Substitutions in a nanobody designed against RimM

The target was the ribosome maturation factor RimM from Flavobacteriales, and the site was a largely hydrophobic patch of strands bordered by loops and helical residues. All structures and effects described here came from computational prediction, and none was confirmed by experiment.

Target sequence: MEGYFQLGYIKKKHGFKGAVVLFLDTDNPSYYESINVLFVNDSDTTVLPYFISSNKKLKSNEWILNFEDVSSEEQSSRLIGKAVFLPENMLPSLNPEQFYYHEIIGYKAIDSASSGDMIVLDVIDRPLQPLIRVKNIETEKTSLIPLVDHFIKNIDKKSRMIELCAHPDLYTI

Starting nanobody: DVQLQASGGGSVQAGGSLRLSCVASQNLDEFLVLGWYRQVPGSQRERVALIAYTDLYYAGSVEGRFTISRDNAKNSIYLQMNNLKPEDSAVYYCRALGFGNYWGQGTQVTVSS

Predicted structure:
Amino acid sequence: MEGYFQLGYIKKKHGFKGAVVLFLDTDNPSYYESINVLFVNDSDTTVLPYFISSNKKLKSNEWILNFEDVSSEEQSSRLIGKAVFLPENMLPSLNPEQFYYHEIIGYKAIDSASSGDMIVLDVIDRPLQPLIRVKNIETEKTSLIPLVDHFIKNIDKKSRMIELCAHPDLYTI
Amino acid sequence: DVQLQASGGGSVQAGGSLRLSCVASQNLDEFLVLGWYRQVPGSQRERVALIAYTDLYYAGSVEGRFTISRDNAKNSIYLQMNNLKPEDSAVYYCRALGFGNYWGQGTQVTVSS
């Protein structure tokens, strides 16, 4: 789907009133918790917008959803197995060609997997996957963290902070 | 904290035209879906027209007669309604969706036969 990325798919029905189970194919499902619209595959080349009326976590990567206009088992059955998309501009986009990379250098970085607060030293521009270099403020140890959506929880320009959720092993070297 | 202010409703004879406007308090690029809905008393709000990311969607009953558009410089969403019919009479609401879900206050459209 041009201009979209796949978030997941409709796994199964839930109940008899049109609810479905969404599987989220991301390591950071909490980033998308407040989104109110999903684009569901209609054909090989098209999507249709579906508006979320309720959202309940079943598991870390599975949500029970109701959509506006999907209120019966018959209606929800037509969605089963369909891919679910979001516009590419919904990704936390740190494109090396944008001034956004320059903006995060010097930000405070936090991650529960790290033993303390960090600072962003640099962004390493790579063709396939950019990295950020962070320094632990107390230990002065540096680490390289891939800039991927499942490692980035939040970027806040006002507080000049990036919240990470990277794999703990990235901080032990 | 997003505000949507709808206007441009009124009374018109069948076959006439109206243009609805909706001014947002912030940049329209911050939303994934912009749209117009309508409601007749006692019914659910009906989807009329959407700008969803890069695509336009219209209800079958209005396709070819209504045109949704936007003007980012004015933070405004428009609905041009041509060849109006009595069944188009309703309160029209603009909506902006993304990580939030915001509605305008509505504007009444009345089409007399």

Residues are numbered sequentially along each chain, not by an antibody scheme. On the target, V37, F39, P49 and F51 formed the middle of the patch, with Y4, P87 and M90 nearby and the loop residues N36, E68 and D69 around it.

The first mutant carried F99L in CDR3, where the phenylalanine had rested against target S34, I35 and M90. Predicted binding was weaker than for the starting design, which remained the running best. The mutant could not be placed on the target with confidence, so its contacts offered no explanation.

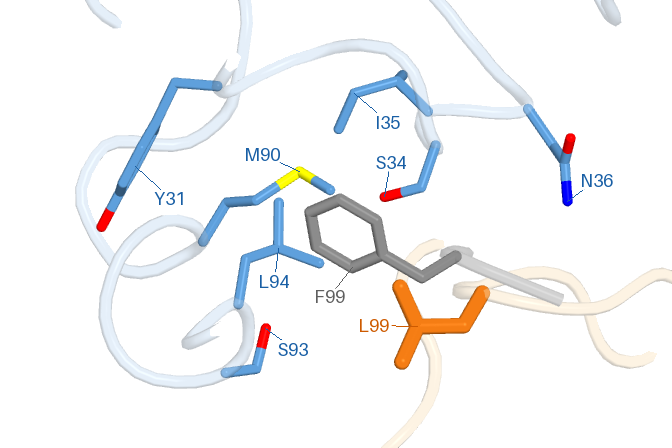
F99L near target S34, I35 and M90, with the old side chain in gray, the new one in orange and target residues in blue. In every panel, a dashed line is a polar contact in that particular model; some don't hold up in repeat predictions, and the text doesn't count them.

In CDR1, L32Y replaced a leucine that lay against target V37, P87 and M90. Predicted affinity decreased, and the substitution was dropped. No reliable binding geometry emerged, though a bulky ring with a polar hydroxyl may have been hard to fit among these nonpolar side chains.

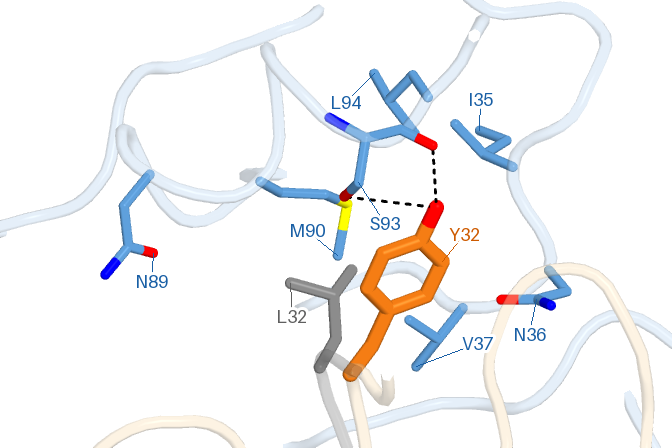
L32Y, with target I35, V37 and M90 nearby.

L50Q put an amide in place of a CDR2 leucine that touched target F51. It was predicted to weaken binding, so the starting design stood. The glutamine's position was uncertain, but a polar group would plausibly be a poorer partner for the phenyl ring.

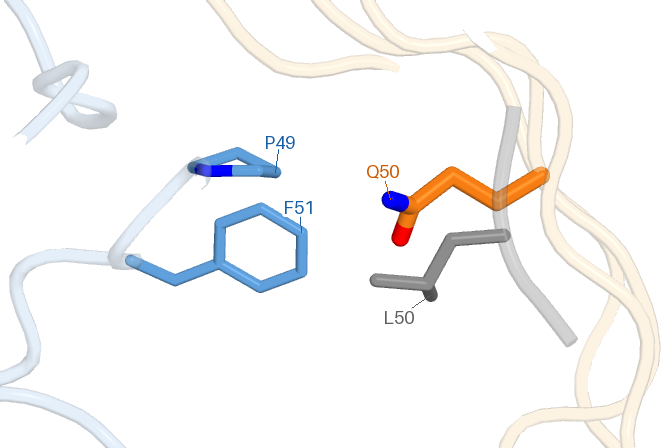
L50Q beside target P49 and F51.

L32I changed only the branching of the leucine next to target V37, P87 and M90. Predicted affinity increased, and this mutant became the running best. Isoleucine kept those neighbors and added target I35 and F39, while the binder's framework residue R47 gained a salt bridge to target E68. Since the two side chains are equal in size, the benefit probably came from shape.

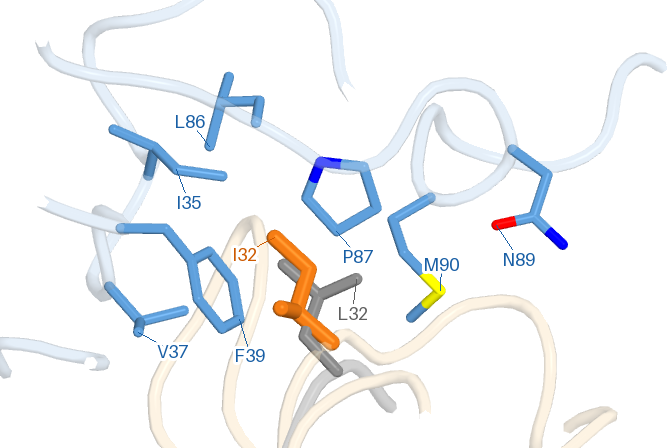
L32I among target I35, V37, F39, P87 and M90.

I32F then swapped that isoleucine, seated against target I35, V37, F39, P87 and M90, for an aromatic residue. Predicted binding was much weaker, and isoleucine stayed. The modelled complex was too uncertain to interpret. Taken with the tyrosine result, this suggested that the ring itself fitted badly, with or without a hydroxyl.

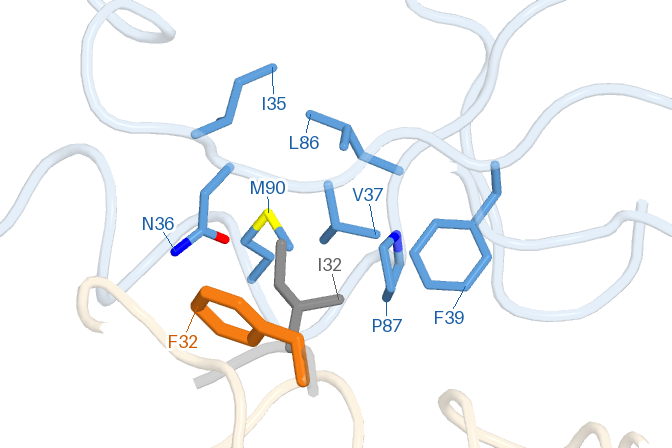
I32F with target V37, F39, P87 and M90.

In CDR2, T54K replaced a threonine that only grazed target Y4. The substitution was predicted to strengthen binding and joined L32I in the running best. Lysine formed a hydrogen bond to the backbone of target E2, probably because its length brought a donor within reach of that loop. Although E2 is acidic, the modelled contact was not a salt bridge.

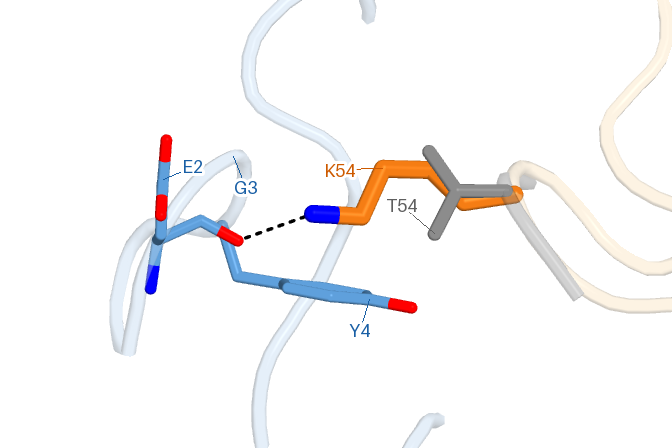
T54K next to target E2, G3 and Y4.

Y53G removed the neighboring binder side chain, which had hydrogen-bonded to the backbone of target G3 and leaned on G3, Y4 and P87. Predicted affinity decreased sharply, so tyrosine was retained. Glycine made only glancing contact with target Y4, F39 and P87, and a hydrogen bond gained between binder Y57 and the backbone of target V47 did not compensate. Losing the ring likely left a gap, and glycine may also have loosened the loop.

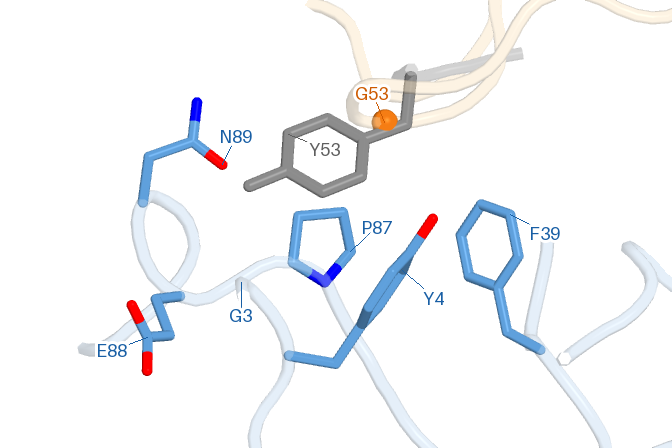
Y53G facing target G3, Y4, F39 and P87.

I32T kept the beta branch of the isoleucine that touched target I35, V37, F39, P87 and M90, but made it smaller and polar. This mutant had far weaker predicted binding and was set aside. Threonine still reached all of those residues except I35, so the contacts alone hardly explained so large a drop. Burying a hydroxyl in a greasy patch was a plausible cost.

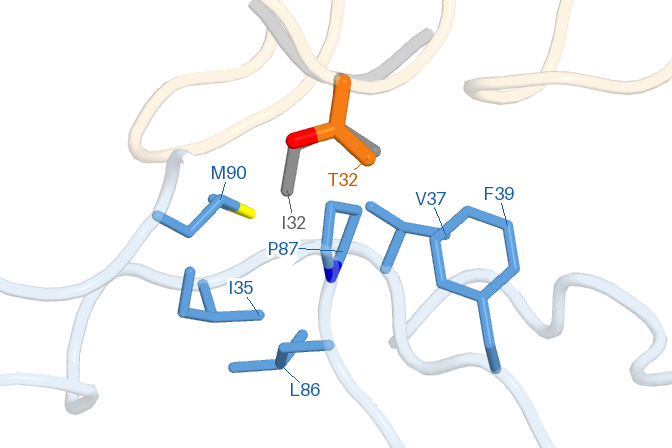
I32T among target I35, V37, F39, P87 and M90.

In CDR3, R95N replaced an arginine that formed a salt bridge with target E68. Predicted affinity fell steeply, leaving the running best unchanged. There was no trustworthy placement of the mutant, but a short, neutral asparagine would not be expected to sustain that charge pair.

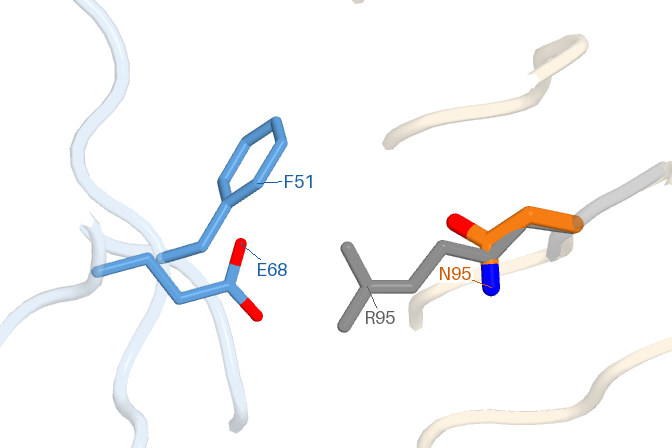
R95N laid onto the earlier design's pose, with target F51 and E68.

N101F introduced a ring where a CDR3 asparagine had sat against target N36. It was predicted to weaken binding greatly and was not kept. Phenylalanine scarcely reached that target residue, suggesting that a large hydrophobic group found little to cover at this polar edge.

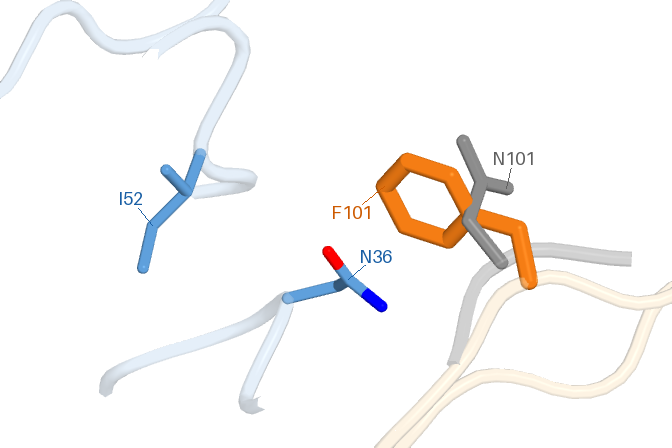
N101F near target N36 and I52.

F99R changed the CDR3 phenylalanine, which in the running best contacted target Y31, Y32, I35 and M90. Predicted binding was stronger, and the substitution was carried forward with L32I and T54K. Arginine stayed against target I35 and M90 and hydrogen-bonded to S34, although binder I32 lost touch with target I35 and P87. A long aliphatic stem with a polar tip may have suited this boundary, whereas leucine had offered neither the ring's broad surface nor a side-chain hydrogen bond.

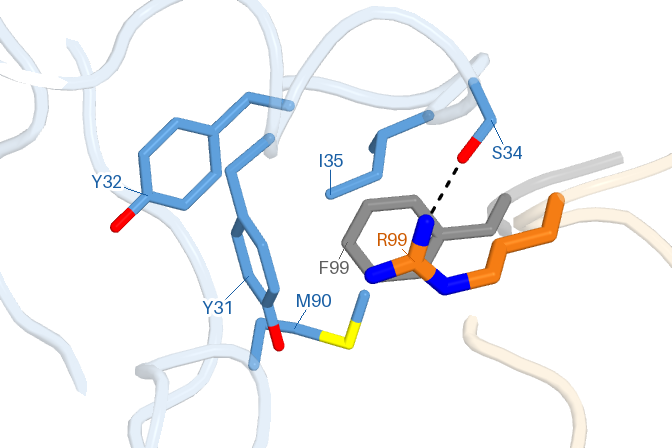
F99R with target Y31, Y32, S34, I35 and M90.

Y53V shortened the CDR2 tyrosine that bonded to the backbone of target G3 and covered G3, Y4, F39 and P87. Predicted affinity decreased relative to the new running best, which was retained. Valine preserved contact with target Y4 and P87 but lost the hydrogen bond. Elsewhere, binder I32 regained target P87, while binder R47, A52 and K54 lost their links to target D69, P49 and E2, respectively. The tyrosine may therefore have helped to seat its neighbors too.

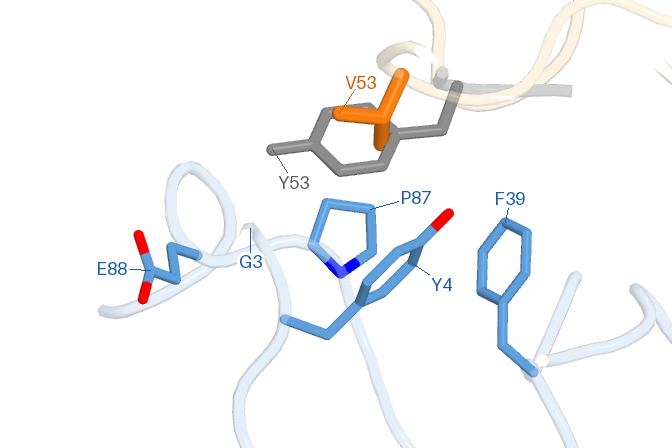
Y53V opposite target G3, Y4, F39 and P87.

G98L added a side chain to a CDR3 glycine whose backbone hydrogen-bonded to that of target N36. Predicted binding was weaker, so glycine remained. Leucine kept the bond and reached target M90, but binder I32 traded M90 for target P87. Binder R95 replaced L97 against target F51, and binder R99 gained a backbone hydrogen bond to target N36. These mixed changes gave no clear explanation, though the added bulk may have displaced better packing.

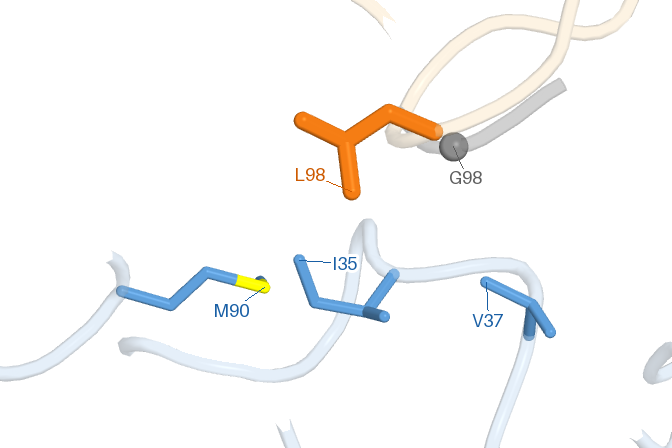
G98L beside target I35, V37 and M90.

Y53E placed an acid where the binder's tyrosine had lain across target G3, Y4, F39 and P87 and bonded to the G3 backbone. Predicted affinity decreased greatly, and the mutant was discarded. Its position on the target was unresolved. Glutamate probably suited this spot poorly because its charge is costly to bury and it cannot donate a side-chain hydrogen bond.

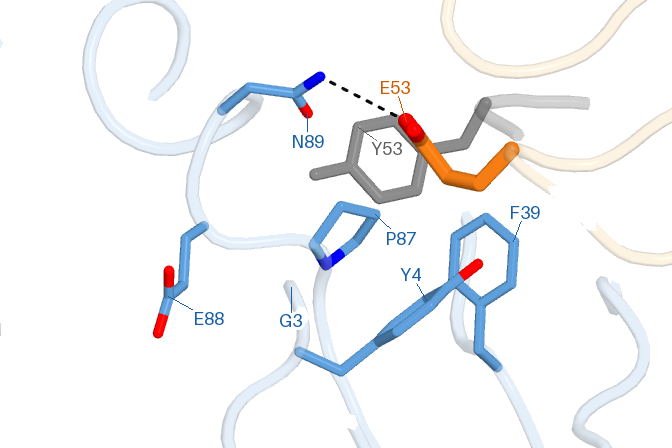
Y53E with target G3, Y4, F39, P87 and E88.

R95K kept the positive charge of the CDR3 arginine paired with target E68. Predicted binding was far weaker, and arginine stayed. No dependable complex was available to inspect, but together with R95N the result suggested a need for more than charge, perhaps arginine's reach or its flat guanidinium group.

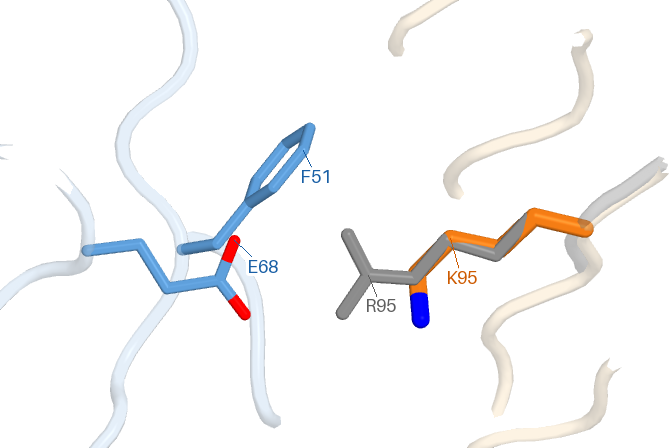
R95K superimposed on the earlier design's pose, beside target F51 and E68.

The best design overall combined L32I, T54K and F99R. Its predicted binding was much stronger than that of the starting nanobody, and its interface was modelled with moderate confidence.

Final nanobody: DVQLQASGGGSVQAGGSLRLSCVASQNLDEFIVLGWYRQVPGSQRERVALIAYKDLYYAGSVEGRFTISRDNAKNSIYLQMNNLKPEDSAVYYCRALGRGNYWGQGTQVTVSS

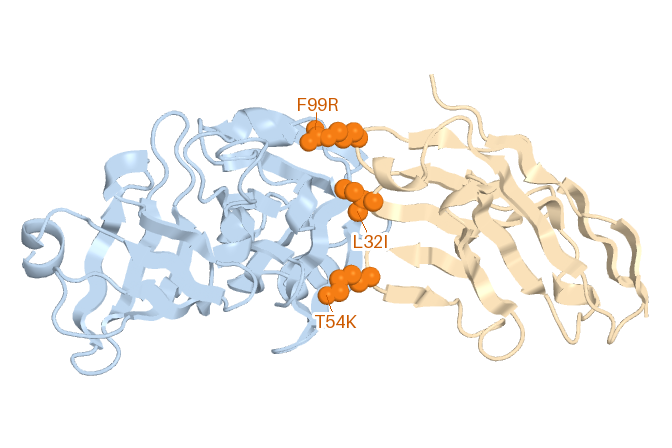
The whole final complex, with the target in pale blue, the binder in pale orange and side chains that differ from the start as orange spheres.

For this target, the predictions favored close hydrophobic packing surrounded by long polar side chains. Binder positions 32, 53 and 95 appeared to carry the interface: isoleucine at 32 against target V37, F39 and M90, tyrosine at 53 to cover target Y4, F39 and P87 and bond to G3, and arginine at 95 opposite target E68. At the rim, they favored lysine at binder position 54 and arginine at 99, reaching the target's E2 backbone and S34. They also favored keeping the binder's L50 against target F51 and its small G98 and N101 beside target N36. The changes to avoid, according to the predictions, were aromatic or polar residues at binder position 32, smaller or acidic ones at 53, a polar one at 50, leucine at 99, added bulk at 98 or 101, and even a conservative lysine at 95.